Mutating a nanobody against a sulfur carrier protein

The target was the molybdopterin synthase sulfur carrier subunit from Chloroflexota: MNITVQVRLYALLRDYHPGPDNSNPFSVTVPVGTTVIGLAEVLELPNGLLRNAFINNAACELDTCLNDSDSISLFPPVSGGNK

The starting binder was this nanobody: QVQLQESGGGLVQAGGSLRLSCAASGSDVMSYELGWYRQAPGKEREFVAGINSDGSTNYADSVKGRFTISRDNAKNTVYLQMNSLKPEDTAVYYCAVRVPITLVGLPGPGYKIRYWGQGTQVTVSS

This is the structural model for those sequences.
Amino acid sequence: MNITVQVRLYALLRDYHPGPDNSNPFSVTVPVGTTVIGLAEVLELPNGLLRNAFINNAACELDTCLNDSDSISLFPPVSGGNK
Amino acid sequence: QVQLQESGGGLVQAGGSLRLSCAASGSDVMSYELGWYRQAPGKEREFVAGINSDGSTNYADSVKGRFTISRDNAKNTVYLQMNSLKPEDTAVYYCAVRVPITLVGLPGPGYKIRYWGQGTQVTVSS
Repeated sequence: MNITVQVRLYALLRDYHPGPDNSNPFSVTVPVGTTVIGLAEVLELPNGLLRNAFINNAACELDTCLNDSDSISLFPPVSGGNK
Repeated sequence: QVQLQESGGGLVQAGGSLRLSCAASGSDVMSYELGWYRQAPGKEREFVAGINSDGSTNYADSVKGRFTISRDNAKNTVYLQMNSLKPEDTAVYYCAVRVPITLVGLPGPGYKIRYWGQGTQVTVSS
């Protein structure tokens, strides 16, 4: 069974946006039980570039399970620039 | 983790048929959508057929009416029935797990390939 979540990438993570306009949110369909870390793996975010996550504007641990229709915001470390 | 193993390739004369199988193993494979792609010598890998989680199917124009994708969820297996084969169908055929992605302002969904199979050779002689 699958869920669909909306994803927003911030700062350097926007380099991993799947579309041409990397400032826009996008939706991803993943299996029930997918966590924030699991979502990051689907998006091929490098280890160490994901620091903080918010689900529906509330901070969460990276091992938090996603629910259908969640809004996910992902942020890199503030001091770990990869530019 | 998901592993995909293709089988059923081989040499066949033009006008013939083959059935490819893609056996999937892993904890989450049938929750994703599956597709077949092919790569002919000297060409880029191209889409052939896809089957969505709801069972709906889509095909490249070059194979419509000749190829049929199907799925057996109990066996974690996807099939590609290839009929009326032509020499231009000669390629390595790959099974793939696809992740649907919807982008603002574009018809959807698009797909990101999560896992590729190792490929099976199909050769169609005239």

The site spanned a target loop around Pro18, a strand from Phe26 to Pro31, and a helix end running from Glu41 into Glu44. The binder's CDR3 paired with the strand and made salt bridges to both glutamates, while its CDR1 rested against target Pro31. Numbering is sequential along each chain, not by an antibody scheme.

All structures and binding outcomes here were computed, and none was tested experimentally. Each mutant was compared with the parent sequence, meaning the best binder up to that point.

1. Together, p.Pro100Arg, p.Val104Pro and p.Lys112Arg were expected to strengthen binding. Binder Pro104 lay against target Pro25 and Phe26, where valine had only grazed the loop. Arg112 traded a salt bridge with target Glu44 for hydrogen bonds to the Val42 and Leu43 backbone. Arg100 kept the backbone bond to target Thr29, while binder Ser31 lost its bond to Asn2. No mutation could be credited alone, and all were carried into the parent sequence.

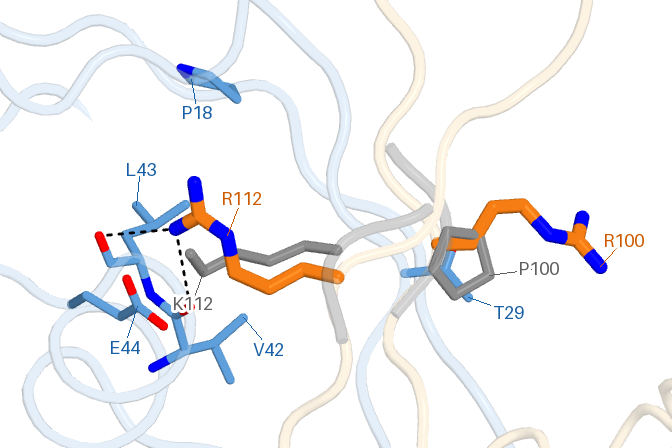
Mutations p.Lys112Arg and p.Pro100Arg near target Thr29 and Glu44, with old side chains gray, new ones orange and target residues blue. Only one of the repeated predictions is pictured each time, with dashes for its possible hydrogen bonds; some don't hold up in repeat predictions, and the text doesn't count them.

2. According to the model, p.Arg100Gln, p.Leu103Asn and p.Arg114Phe decreased binding. Binder Leu103 had nestled against target Pro18, Gly19 and Phe26, whereas polar asparagine only skimmed that loop. Phe114 gave up the salt bridge to target Glu41, and Gln100 preserved the strand pairing. Either lost interaction could have been responsible.

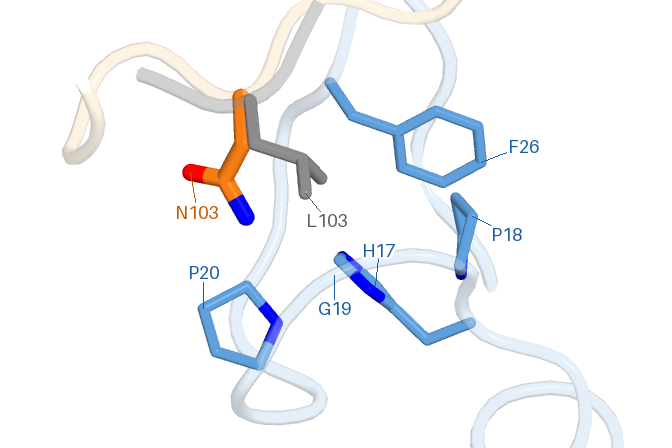
Mutation p.Leu103Asn beside target Pro18, Gly19 and Phe26.

3. The predicted effect of p.Pro104Val and p.Arg114Phe on binding was essentially null, so the parent sequence stayed. Binder Val104 touched target Pro25 but not Phe26, and Phe114 retained contact with Val42. The salt bridge to target Glu41 thus looked dispensable, pointing suspicion at Asn103 in the previous mutant.

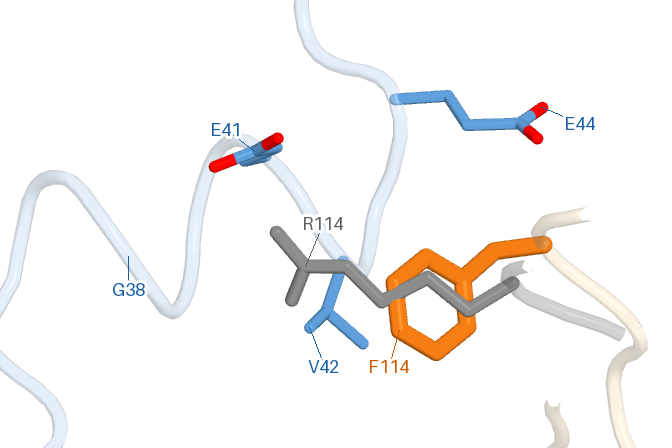
Mutation p.Arg114Phe beside target Glu41, Val42 and Glu44.

4. Following p.Leu103Asn and p.Pro104Val, the modelled complex showed impaired binding. Binder Asn103 hydrogen-bonded to the backbone of target Pro25, and Val104 shifted toward His17, Gly19 and Phe26. Since valine had been tolerated in mutant 3, the likelier cost was losing leucine's nonpolar contacts, which a new hydrogen bond apparently could not replace.

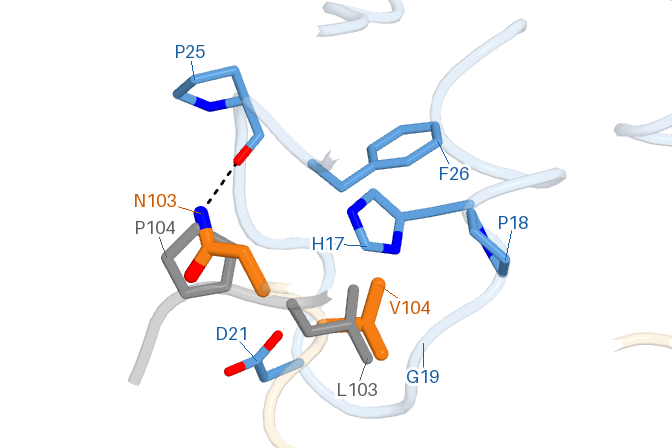
Mutations p.Pro104Val and p.Leu103Asn near target His17, Pro25 and Phe26, with the old binder overlaid on the new pose.

5. With p.Pro104Leu and p.Arg114Tyr, the target was predicted to be held about equally tightly, and neither was adopted. Binder Leu104 moved to target Asn24. Tyr114 replaced the Glu41 salt bridge with a hydrogen bond and leaned on target Glu41 and Val42. Both binder positions seemed to allow some variety.

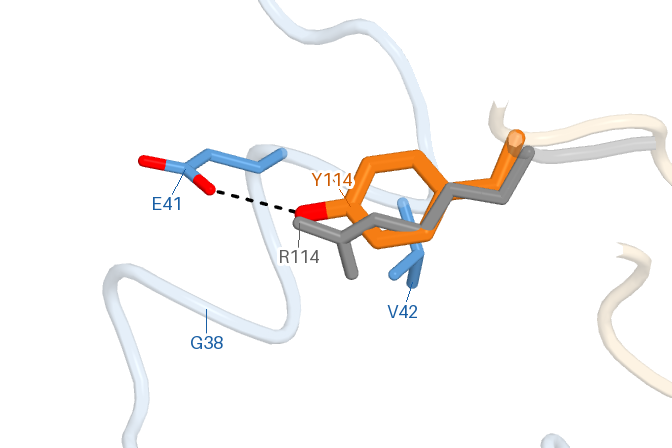
Mutation p.Arg114Tyr beside target Glu41 and Val42.

6. The pair p.Arg112Lys and p.Arg114Phe was expected to strengthen binding. Binder Lys112 recovered its salt bridge with target Glu44, and the Phe114 ring covered Val42 and Glu44. Binder Val99 also reached target Val28, although Pro104 left Phe26. Phe114 had brought no gain in mutant 3, so lysine, or the combination, probably mattered. This became the parent sequence.

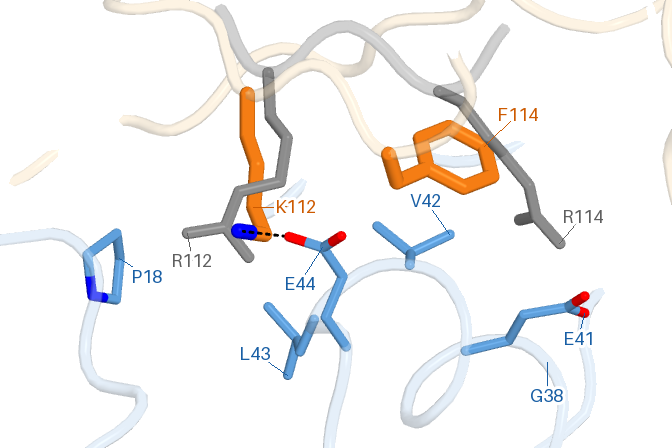
Mutations p.Arg112Lys and p.Arg114Phe beside target Val42, Leu43 and Glu44.

7. In the model, p.Val99Asn, p.Thr102Asp and p.Phe114Met sharply decreased binding, and the binder could not be placed reliably. Its Val99 had sat against target Val28 and Val42, a greasy surface ill suited to an amide. That was a plausible cause, though the other mutations could have contributed.

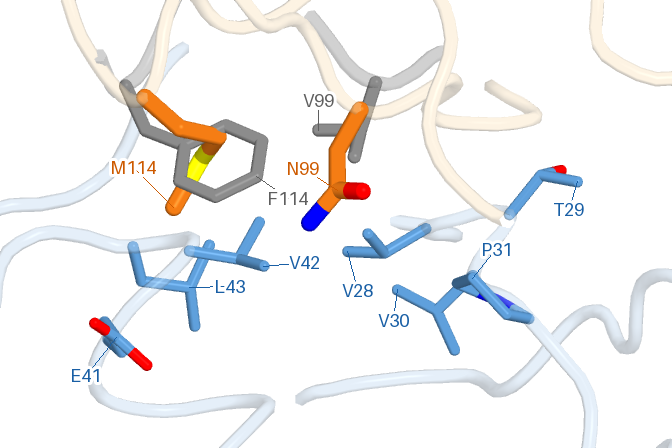
Mutations p.Val99Asn and p.Phe114Met overlaid on the parent pose, near target Val28 and Val42.

8. The computed effect of p.Arg98Met, p.Thr102Asp and p.Gly110Pro on binding was unfavorable. Binder positions 98 and 110 made no consistent target contact before or after, and Asp102 kept the backbone bond to target Ser27. Binder Val99 lost target Val28, perhaps because CDR3 changed shape, but the contacts singled out no mutation.

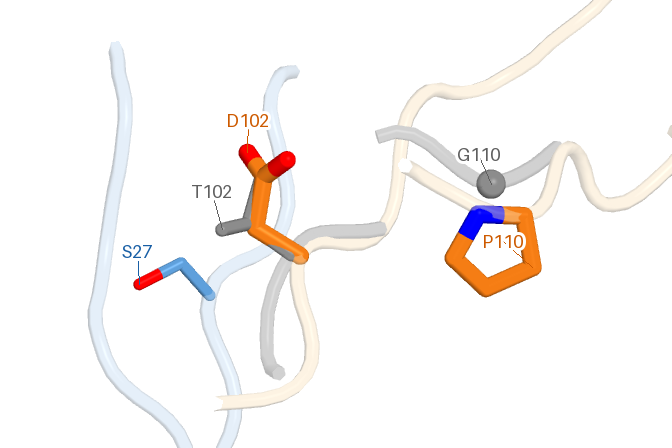
Mutations p.Thr102Asp and p.Gly110Pro, with target Ser27.

9. Following p.Ser31Phe and p.Ile101Tyr, the complex showed severely impaired predicted binding. Binder Phe31 still met target Pro31. Ile101 had fitted among target Pro18, Phe26 and Val28, and tyrosine lost the Phe26 contact. The ring may have been too bulky, although so modest a contact change did not fully explain the drop.

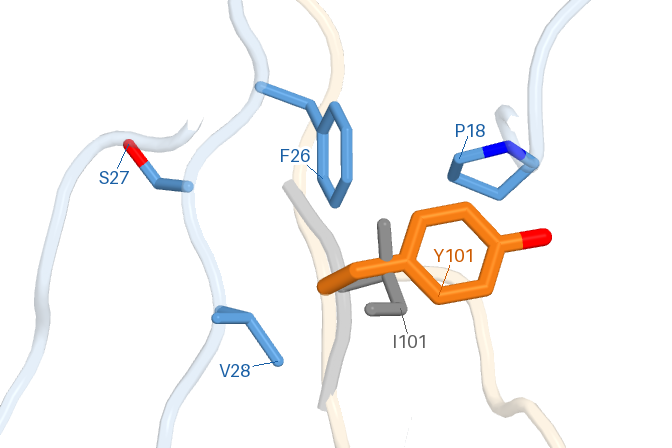
Mutation p.Ile101Tyr among target Pro18, Phe26 and Val28.

10. With p.Tyr32Asp and p.Val99Ile, the target was predicted to be held far more weakly, and no dependable pose emerged. Binder Tyr32 had covered target Pro31 and Val42, which a small charged side chain would do poorly. Isoleucine might also have crowded the space that Val99 filled.

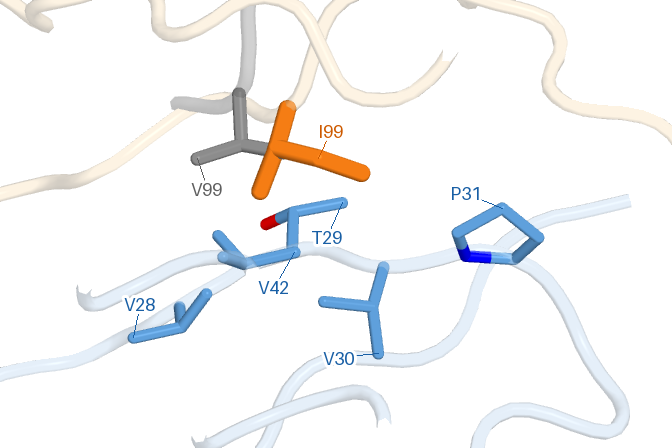
Mutation p.Val99Ile near target Val28 and Val42.

11. Combining p.Tyr32Thr and p.Tyr115Val was expected to weaken binding greatly, and the binder's placement became uncertain. Threonine lacked the broad ring that had met target Pro31 and Val42. Valine lacked the hydroxyl and reach of binder Tyr115, which had hydrogen-bonded to target Glu41.

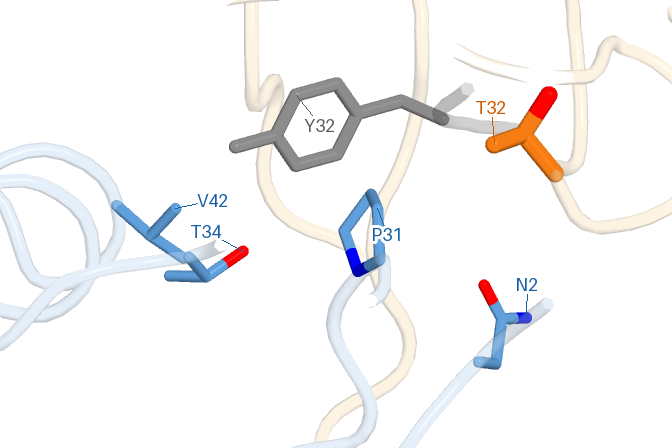
Mutation p.Tyr32Thr near target Pro31 and Val42.

12. According to the model, p.Thr102Asp and p.Lys112Arg decreased binding. Binder Arg112 again exchanged the Glu44 salt bridge for a bond to the target backbone, and Val99 lost target Val28. This fitted a preference for lysine, but Asp102, shared with mutants 7 and 8, was equally suspect despite keeping its strand pairing.

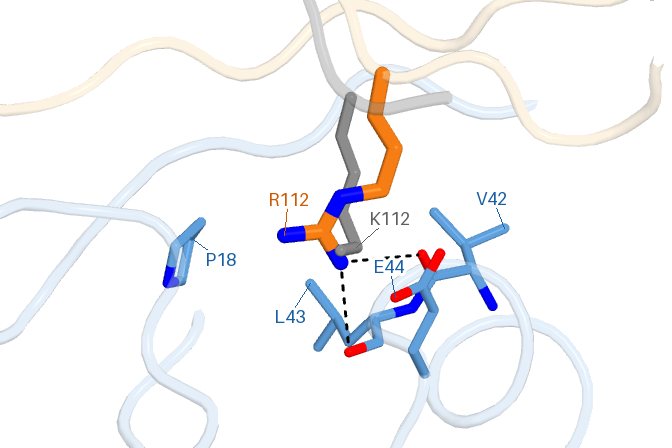
Mutation p.Lys112Arg beside target Leu43 and Glu44.

13. The predicted effect of p.Tyr32Asn and p.Arg100Ser on binding was strongly unfavorable, with no trustworthy pose. Binder position 100 had bonded to target Thr29 through its backbone, whether proline, arginine or glutamine. Losing Tyr32, as in mutants 10 and 11, was therefore the likelier cause.

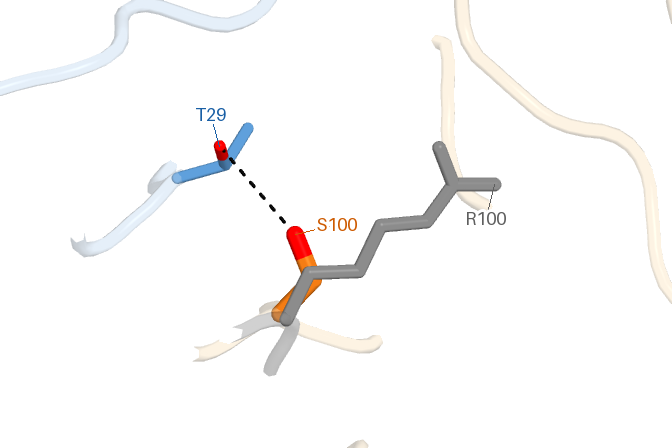
Mutation p.Arg100Ser beside target Thr29.

14. Following p.Thr102Gln, p.Lys112Leu and p.Ile113Arg, modelled binding was badly impaired and the binder had no well-defined position. Leu112 could not form a salt bridge with target Glu44, and a positive charge at neighboring position 113 did not rescue the complex. The separate effects remained unresolved.

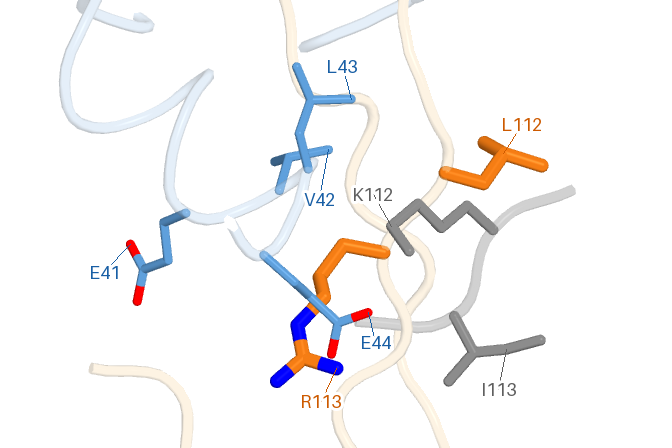
Mutations p.Ile113Arg and p.Lys112Leu overlaid on the parent pose, near target Leu43 and Glu44.

15. With p.Arg100Gln and p.Leu103Ile, the target was predicted to be held more tightly. Binder Leu103 had by now rested only on target Gly19, whereas isoleucine also reached Pro18. Gln100 kept the bond to target Thr29. A better nonpolar fit offered an explanation, though glutamine may have helped. Both mutations entered the parent sequence.

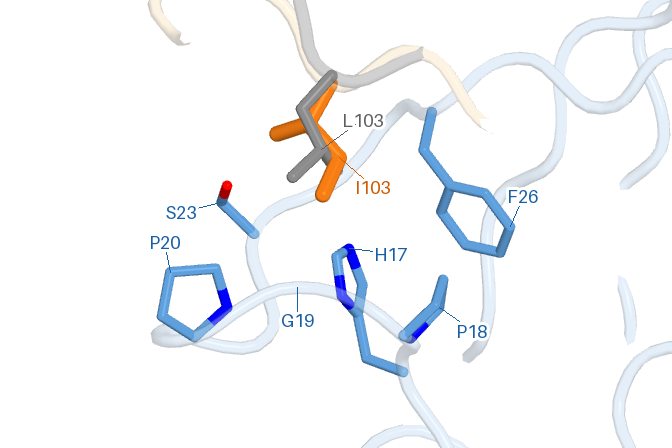
Mutation p.Leu103Ile beside target Pro18 and Gly19.

16. Together, p.Phe114Val and p.Tyr115Asp were expected to weaken binding markedly. Binder Val114 kept target Val42 but lost Glu44. Asp115 no longer engaged target Glu41, whose like charge may have repelled it. Binder Tyr32 and Val99 also lost nonpolar contacts, and a new bond from binder Ser53 to target Asn2 did not compensate.

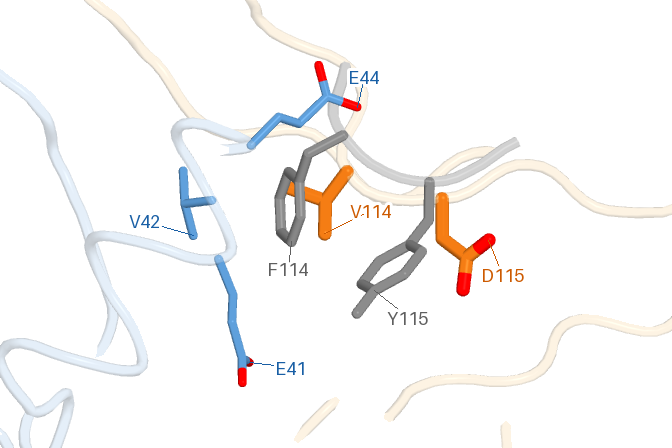
Mutations p.Phe114Val and p.Tyr115Asp near target Glu41, Val42 and Glu44.

17. According to the model, p.Thr102Tyr and p.Ile113Thr increased binding. Binder Tyr102 kept the backbone bond to target Ser27, and Thr113, like isoleucine, only brushed Glu44. These unchanged contacts did not explain the gain. The mutant became the parent sequence.

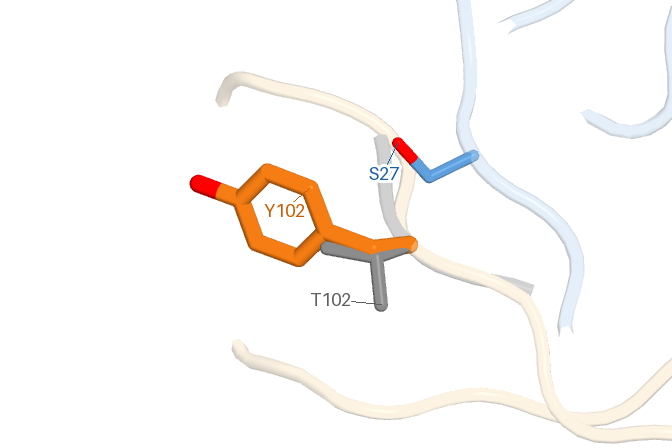
Mutation p.Thr102Tyr beside target Ser27.

18. The computed effect of p.Ser31Asp and p.Tyr115Asp on binding was highly unfavorable, leaving the pose unresolved. Binder Asp31 introduced a charge where serine had met target Pro31. Asp115 again replaced a hydrogen-bond donor to target Glu41 with an acid, a plausible cause shared with mutant 16.

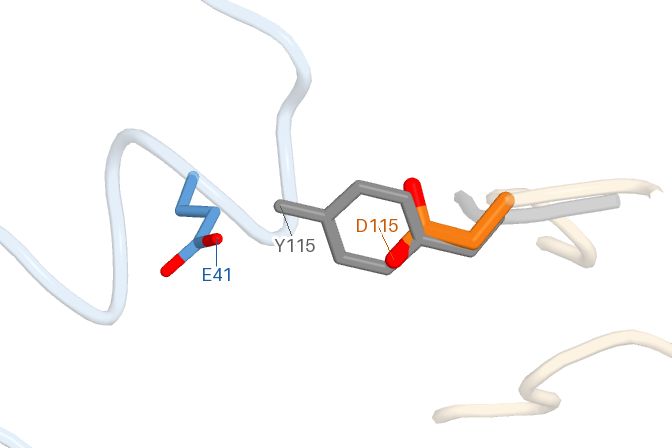
Mutation p.Tyr115Asp overlaid on the parent pose, near target Glu41.

Mutant 17 was the best overall, with a confidently modelled interface and far better predicted binding than the starting nanobody: QVQLQESGGGLVQAGGSLRLSCAASGSDVMSYELGWYRQAPGKEREFVAGINSDGSTNYADSVKGRFTISRDNAKNTVYLQMNSLKPEDTAVYYCAVRVQIYIPGLPGPGYKTFYWGQGTQVTVSS

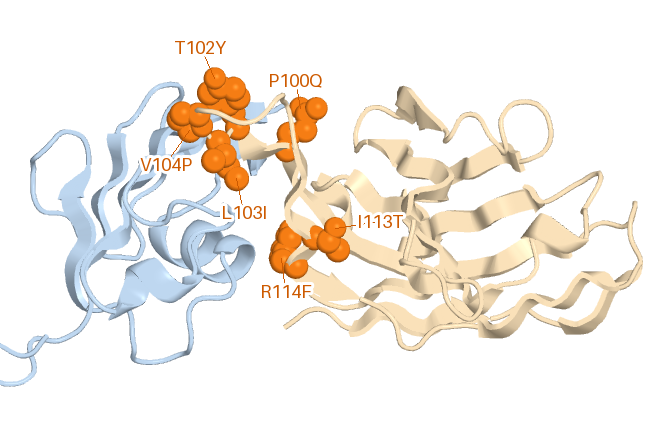
The final complex, with the target pale blue, the binder pale orange and side chains that differ from the start as orange spheres.

The predictions favored a CDR3 paired with the target strand, through the backbone of binder positions 100 and 102 to target Thr29 and Ser27. Glutamine and tyrosine served there, while every mutant carrying Asp102 fared worse. Around this pairing they favored aliphatic binder side chains: Val99 against target Val28 and Val42, Ile101 against Pro18 and Val28, and Ile103 against Pro18 and Gly19.

Toward the helix, they favored binder Tyr32 over target Pro31 and Val42, Lys112 for a salt bridge to Glu44, Phe114 against Val42, and Tyr115 for a hydrogen bond to Glu41. The changes to avoid appeared to be replacing either of those tyrosines with something smaller, putting asparagine at 99 or 103, enlarging Ile101, and removing the charge at 112. Because mutations always came in groups, each preference remained an inference.